The target was the XisI protein from an unclassified Alkalinema.

Target sequence: MERLEQYRDIITALLAEYAGGEVVQADSEIQTIYDRDRDHYQLVSLGWQGNRRFYSVLMNLDIKNGKVWIQRNETDRLTAQALVERGVRKEDIVLGLQPEYARADTGYSIA

Starting antibody Fv, numbered sequentially along each chain: VH: EVKLVESGGGLVKPGGSLKLSCTASGIPIQFFDLSWVRQIPEKRLEWVASIDIYGTTKYPDSVKGRFTISRDNVRNILYLQMSSLRSEDTALYYCARGIYMSYWGQGTLVTVSS VL: DIVMTQAAFSNPVTLGTSASISCRSTKSVLDSDGYNNLYWYLQKPGQSPQLLIYQGKYLHSGVPDRFSSSGSGTDFTLRISRVEAEDVGVYYCAQDYEIPYTFGGGTKLEIK

In silico complex, binder last:
Amino acid sequence: MERLEQYRDIITALLAEYAGGEVVQADSEIQTIYDRDRDHYQLVSLGWQGNRRFYSVLMNLDIKNGKVWIQRNETDRLTAQALVERGVRKEDIVLGLQPEYARADTGYSIA
Amino acid sequence: EVKLVESGGGLVKPGGSLKLSCTASGIPIQFFDLSWVRQIPEKRLEWVASIDIYGTTKYPDSVKGRFTISRDNVRNILYLQMSSLRSEDTALYYCARGIYMSYWGQGTLVTVSS
Amino acid sequence: DIVMTQAAFSNPVTLGTSASISCRSTKSVLDSDGYNNLYWYLQKPGQSPQLLIYQGKYLHSGVPDRFSSSGSGTDFTLRISRVEAEDVGVYYCAQDYEIPYTFGGGTKLEIK
């Protein structure tokens, strides 16, 4: 439970840092979306490019059974490394964006 | 979907300065490494500068000390400040986004001539 | 500096047949994680370069599966099965294993 709260704080601080806090653009925005009750955490980019709508989940992190799942990362951020540097145990990180057979030999948890 | 548009090219005398801009649309540039690559028409591509997501810059010796890459994540613009320009710097300058240089602009022409 | 070497021209090919383009580096571009830091780009006439293949084997989004790359370390081959007219252009290999990042001189695909 104490570790779970630490992981929640790490994830939300990391996504807030990635959002940049003060990045304001005329036709786009970045949203951080946190559900601490169900442990779903997202970084979302949305806006307009001329007449074309864009909406993209840049990053999706979940906590499942005490482990941090990287479910999506459409950025050049090294999110697994950043989580470890902030105190998430390597055995508590799952590369959920990879099929299970591809998670072996990564040094992270398979599940 | 991703669109990069370079500007600021033109004619400049040797020893002069020029600042190139690359305006990005779509996903904010703050999440990506960014690069400048130049090309003499129909000739070799040459990497010119990169800036990573942490702000760390890298340059080849050919431009080190003369060129400065920078980014404005608020305005979603990448810059290349060029100084002490030489005739050898004449090229079409592209900006490129991502660690794989996955997306390129159409380029802006810089001509350094007496 | 890592020098990337390509022939200036491919062997001429007939539409619908296969083409191969070779790239050689002066040092291995295979990193400690087992990835080749090698990339293939196509520059069509009048256009900017576009990414085809990254890390020596993975297709970029939207690239037809008739493109493939093989090899590791210092020797790489881009293969194009069933060459089409829109494949005409100059193919560049590139490395980002170490600074300065370098491109090959380009191989022009010729159709007979």

All structures and effects of sequence changes were inferred from computer predictions, not measured.

## Mutant 1

The changes were VH I27Y, F31L and F32M. VH I27 had touched target L58, and VH F32 target T75 and D76. VH F31 had sat among target Y18, I30, L43, L58 and T75, with a backbone-to-backbone hydrogen bond to D76.

Carrying these changes, the binder was predicted to attach far less firmly. It had no reliable placement, so contacts could not explain the loss.

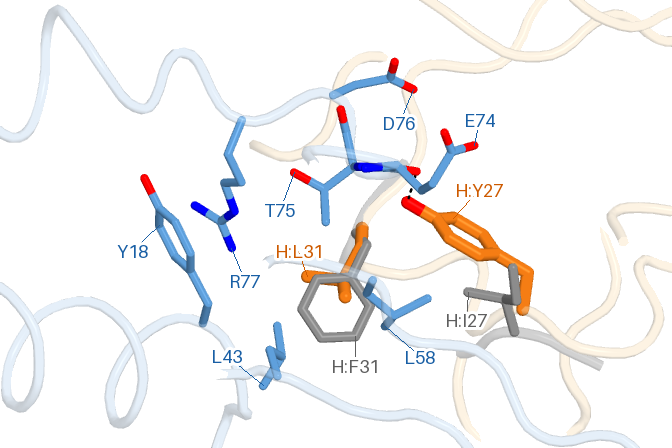
VH F31L and I27Y near target Y18, L58 and T75, with old side chains gray, new ones orange and target residues blue. These views use one predicted model apiece and draw its polar contacts as dashes; the description keeps to bonds found in a majority of the models.

## Mutant 2

The binder was changed by VH Q30R, VH S102D and VL N37H. Only VH Q30 had a steady partner, target V23.

No net effect on binding was predicted, and the changes were dropped. VH R30 hydrogen-bonded to the backbone of target Y18 and A19, but repulsion from nearby target R77 may have offset that.

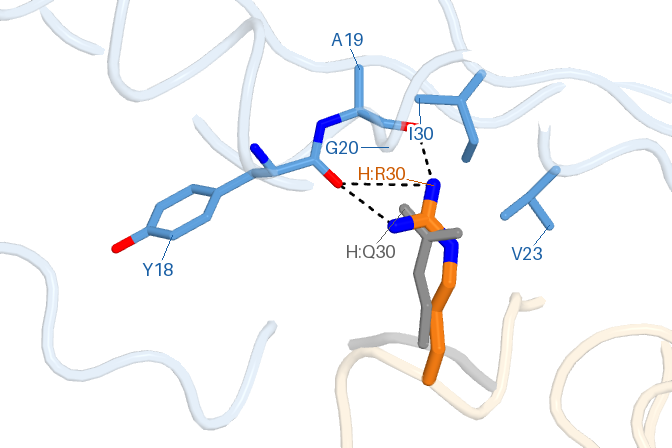
VH Q30R near target Y18, A19 and V23.

## Mutant 3

VH I53W replaced a residue resting against target D76 and R77. With it, the binder was expected to bind less tightly. Its placement was uncertain, though tryptophan may simply have been too bulky here.

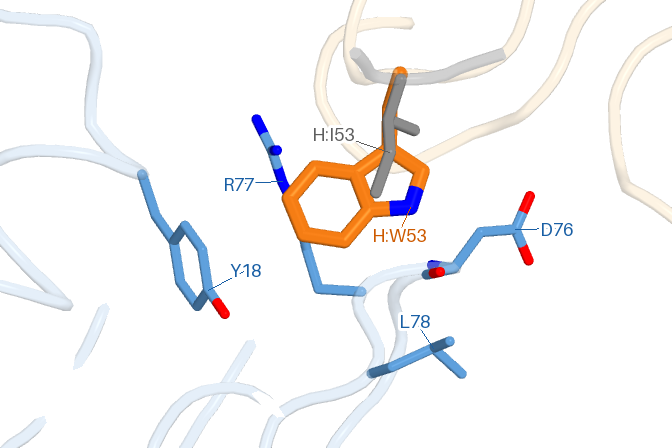
VH I53W laid onto the earlier pose, beside target D76 and R77.

## Mutant 4

This combined VH G26A, I27Y, F31Y and G98E. VH I27 and F31 had met the hydrophobic patch around target L58, while VH G26 had grazed target Q49 and F54, and VH G98 target D76.

The mutant was predicted to attach far less firmly. No dependable pose emerged, but hydroxyls in a greasy patch or an acid beside target D76 could have been costly.

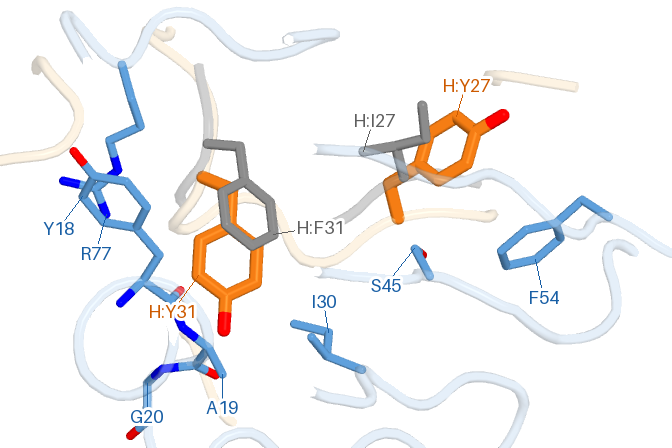
VH F31Y and I27Y laid onto the earlier pose, near target Y18, I30 and F54.

## Mutant 5

Next came VH Q30W, F31W and I99Y, at residues that had touched target V23, the hydrophobic patch and target D76, respectively.

What followed was a predicted impairment of binding. Crowding was plausible with three enlarged side chains, but the complex was too uncertain to show it.

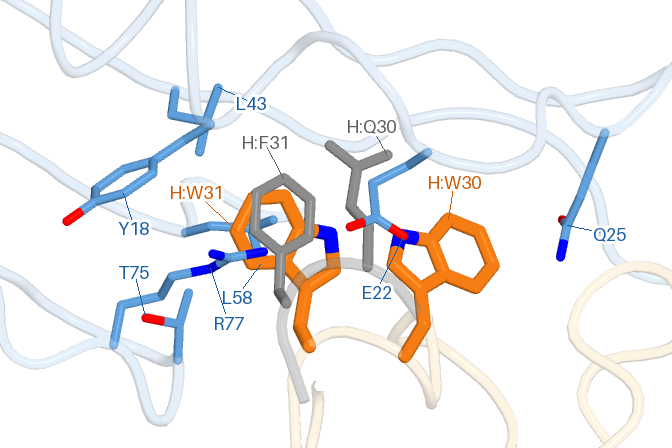
VH F31W and Q30W near target Y18, L43 and L58.

## Mutant 6

VH F31L alone shrank the residue in the hydrophobic patch. With it, the binder was expected to bind about as tightly, and the starting design stayed.

The pose moved. The leucine kept target Y18, T75 and the backbone bond to D76 but lost I30, L43 and L58. A new hydrogen bond from the VH G26 backbone to target S45 may have compensated. Evidently this change alone did not account for mutant 1.

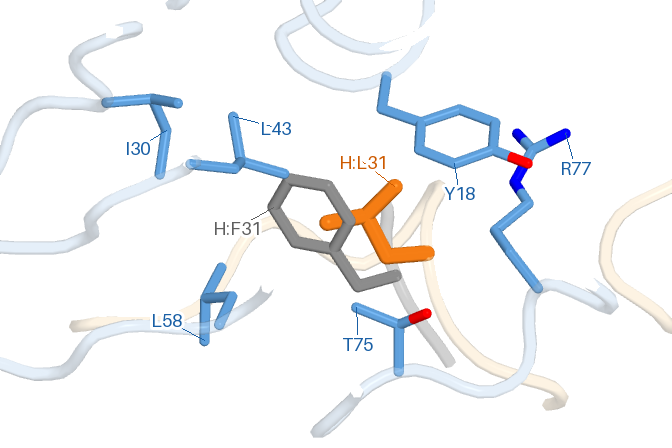
VH F31L among target Y18, I30, L43, L58 and T75.

## Mutant 7

The changes were VH D52S, I53T, K58Y and S102D. Only VH I53 had made steady contact, with target D76 and R77.

Carrying these, the binder was predicted to attach more firmly and became the best design so far. VH T53 kept both partners and hydrogen-bonded to target R77. VH Y54 gained a hydrogen bond to the target L78 backbone, VH P28 reached target S45, and VH F31 reached target R77. Meanwhile, VH I27 left target L58 and VH F32 left target D76. A small hydroxyl-bearing residue probably suited this charged loop, although threonine was never tested alone.

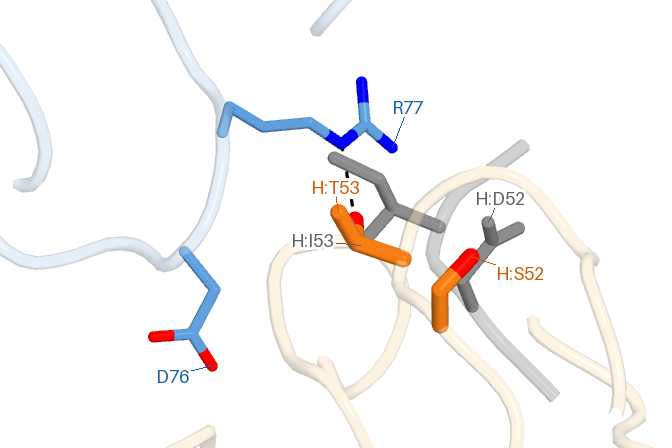
VH I53T and D52S beside target D76 and R77.

## Mutant 8

That design was changed by VH I99K, VL V29L and VL D33K. VH I99 had leaned on target D76 and bonded to it through its backbone, while neither VL residue had a steady partner.

Predicted binding was enhanced, making this the best design so far. VH K99 kept only the backbone bond, so contacts did not explain the gain. Extra positive charge near acidic target D76 may have helped.

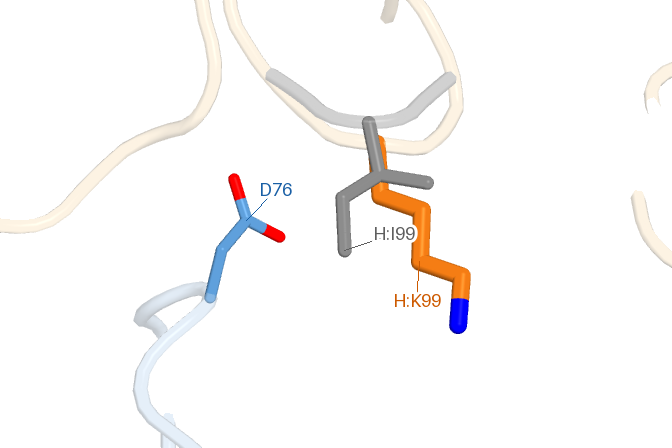
VH I99K beside target D76.

## Mutant 9

This combined VH P28N, D33A and Y54R. The proline had touched target I30 and S45, the aspartate the like-charged target D76, and the tyrosine target R77 and L78.

With these changes, the binder was expected to bind far less tightly. VH N28 hydrogen-bonded to target Q25, S28 and S45, and VH A33 kept its backbone bond to target D76. However, VH R54 had no steady partner and VH T53 lost target R77, possibly because the two arginines repelled each other.

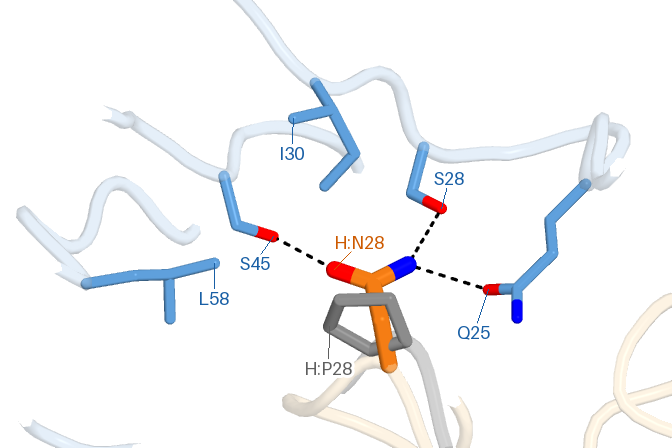
VH P28N near target Q25, S28, I30 and S45.

## Mutant 10

The changes were VH P28F, D33W and T53F, plus VL Y35F. VH P28 had touched target I30 and S45, and VH D33 and T53 the target's D76 loop. VL Y35 had only brushed target Q98.

Carrying them, the binder was predicted to attach less firmly. VH F28 spread onto target V23, V24, S28 and E29, but VH F53 could not keep the hydrogen bond to target R77, and VH F31 and Y54 lost that arginine too. The added surface apparently did not repay the disturbance.

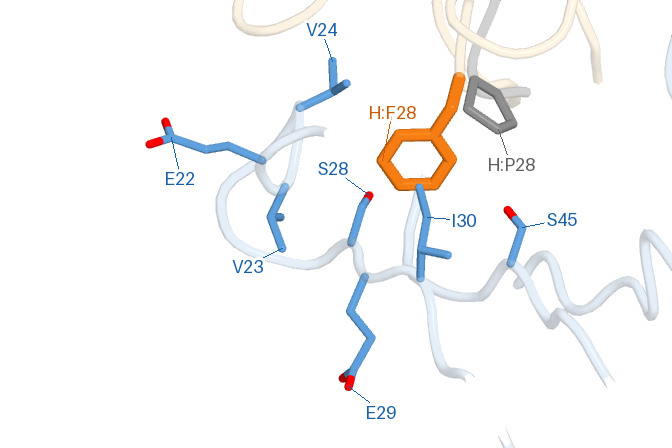
VH P28F near target V23, V24, I30 and S45.

## Mutant 11

Here the binder received VH Q30R, T53I, T57P and K99S. VH Q30 and T53 had hydrogen-bonded to target R77, and VH K99 to target D76. VH T57 had no steady partner.

A large impairment of binding was predicted. VH R30 bonded to the backbone of target Y18 and A19, and VH S99 added a bond to target D76. Yet target R77 lost those hydrogen bonds and gained a positive neighbour, a likely cost. Bonds from VH E1 and S25 to target Q49 also disappeared.

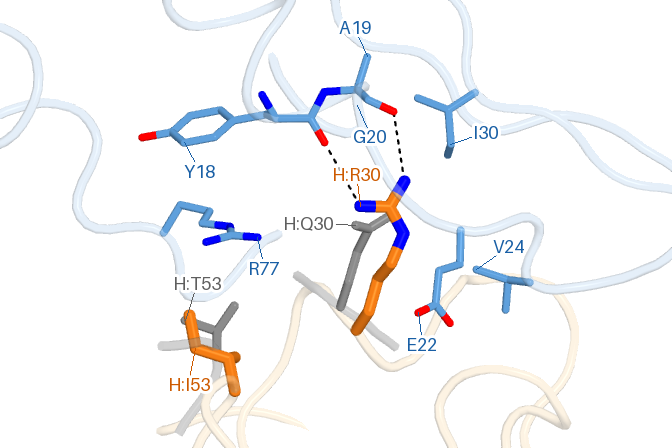
VH Q30R and T53I near target Y18, A19 and R77.

## Mutant 12

This combined VH G26D, F31Y, Y54S and G98F. The glycines had only skimmed the target, while VH F31 had occupied the hydrophobic patch and VH Y54 had held target R77 and L78.

With these, the binder was expected to bind far less tightly. In an altered pose, VH D26 formed a salt bridge with target R52, but VH Y31 kept only target I30 and VH S54 had no steady contact. Losing those anchors probably outweighed the bridge.

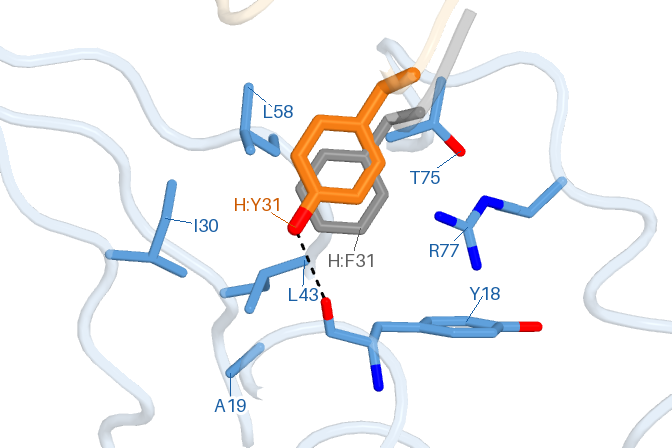
VH F31Y near target Y18, I30 and L58.

## Mutant 13

VH F32K alone replaced a ring lying against target E74 and T75. Carrying it, the binder was predicted to attach far less firmly.

The lysine kept both neighbours and hydrogen-bonded to the target E74 backbone. However, the binder moved, parting VH P28 from target I30 and breaking bonds from VH E1 and S25 to target Q49. The ring probably helped position the whole binding loop.

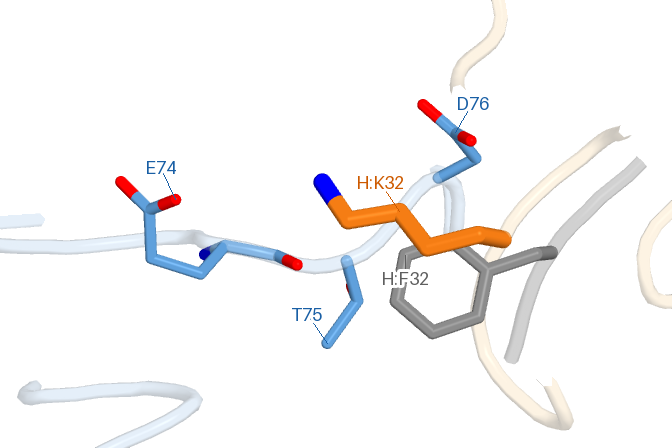
VH F32K beside target E74, T75 and D76.

## Mutant 14

The binder was changed by VH G26R, F32I and K99W. The glycine had grazed target Q49 and F54, the phenylalanine had touched target E74 and T75, and the lysine's backbone had bonded to target D76.

Predicted binding was greatly impaired. No trustworthy pose remained to explain it, though losing the VH F32 ring was again a suspect.

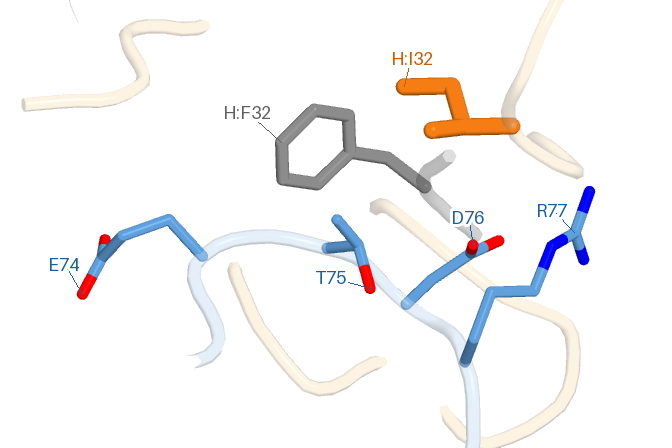
VH F32I near target E74, T75 and D76.

## Mutant 15

VH T57I altered a residue with no lasting target contact. With it, the binder was expected to bind more tightly, and it became the best design so far.

The isoleucine made no steady contact either, although VH P28 now reached target L58. The effect was presumably indirect, and its mechanism remained unclear.

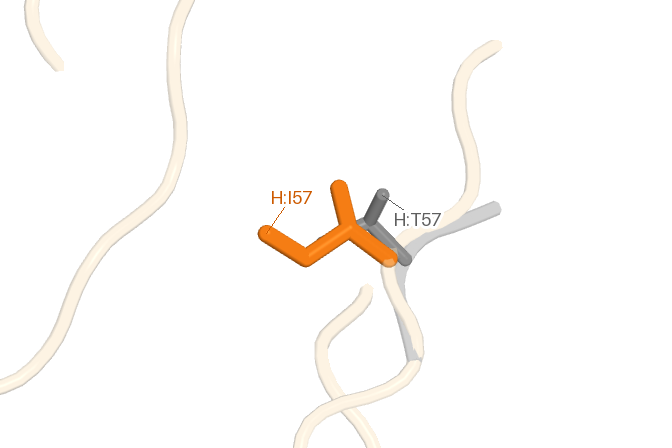
VH T57I, with no target residue close enough to draw.

## Mutant 16

The changes were VH F31I, F32H and Y54V. Between them, the old rings had covered the hydrophobic patch and target E74 through L78.

Carrying these, the binder was predicted to attach far less firmly. It could not be placed reliably, perhaps because too much aromatic packing went at once.

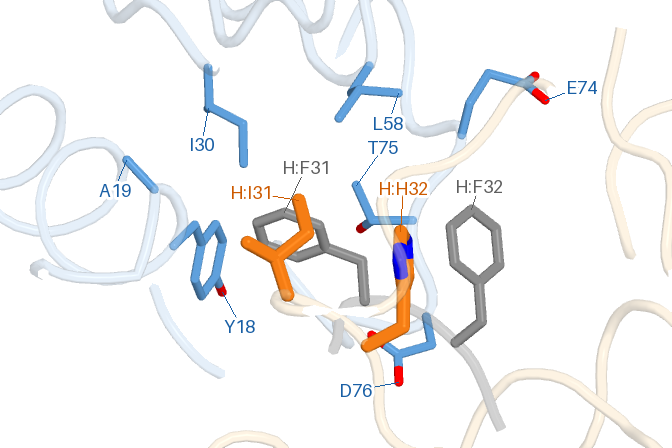
VH F31I and F32H near target Y18, L58, E74 and T75.

## Mutant 17

The binder received VH G26V, Y54G and G98S. Both glycines had made only glancing contact, whereas the tyrosine had held target R77 and L78.

What followed was a predicted impairment of binding. VH V26 settled against target Q49 and F54, and VH S98 hydrogen-bonded to target D76. However, VH G54 hardly reached target R77, which also lost its VH F31 contact and VH T53 hydrogen bond. Those losses probably dominated.

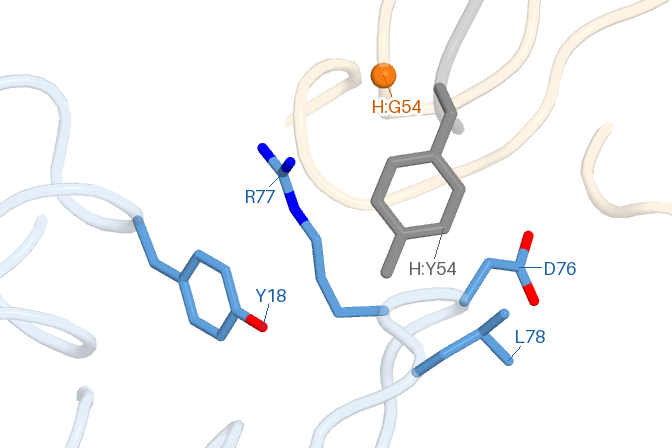
VH Y54G near target D76, R77 and L78.

## The final design and what the predictions favored

Mutant 15 was the best overall, carrying VH D52S, I53T, T57I, K58Y, I99K and S102D, plus VL V29L and D33K. It was predicted to bind far better than the start, with moderate confidence in its modelled interface.

Final sequence: VH: EVKLVESGGGLVKPGGSLKLSCTASGIPIQFFDLSWVRQIPEKRLEWVASISTYGTIYYPDSVKGRFTISRDNVRNILYLQMSSLRSEDTALYYCARGKYMDYWGQGTLVTVSS VL: DIVMTQAAFSNPVTLGTSASISCRSTKSLLDSKGYNNLYWYLQKPGQSPQLLIYQGKYLHSGVPDRFSSSGSGTDFTLRISRVEAEDVGVYYCAQDYEIPYTFGGGTKLEIK

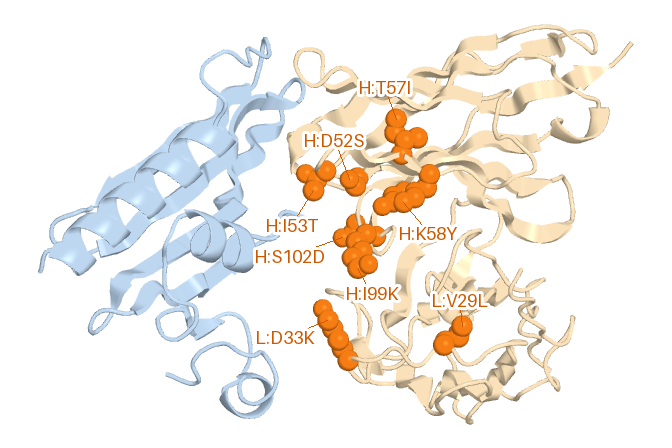
The final complex, with the target pale blue, the binder pale orange and side chains differing from the start as orange spheres.

VH carried the interface. The predictions favored a hydrophobic side chain at VH 31 in the patch around target Y18, L43 and L58, where leucine had matched phenylalanine in the starting design. They also favored phenylalanine at VH 32 against target E74 and T75, and isoleucine over threonine at VH 57, away from the contacts.

Less certainly, since these positions changed in groups, they favored threonine at VH 53 and tyrosine at VH 54 around target R77 and L78, proline at VH 28, and lysine at VH 99. The backbones of VH 31, 33 and 99 held target D76, while framework residues held target Q25, Q49 and R52.

The predictions argued against lysine at VH 32, large aromatics at VH 53, and combinations that removed VH Y54 or replaced VH F31. Above all, they favored preserving the grip on target R77 over gaining contacts elsewhere at its expense.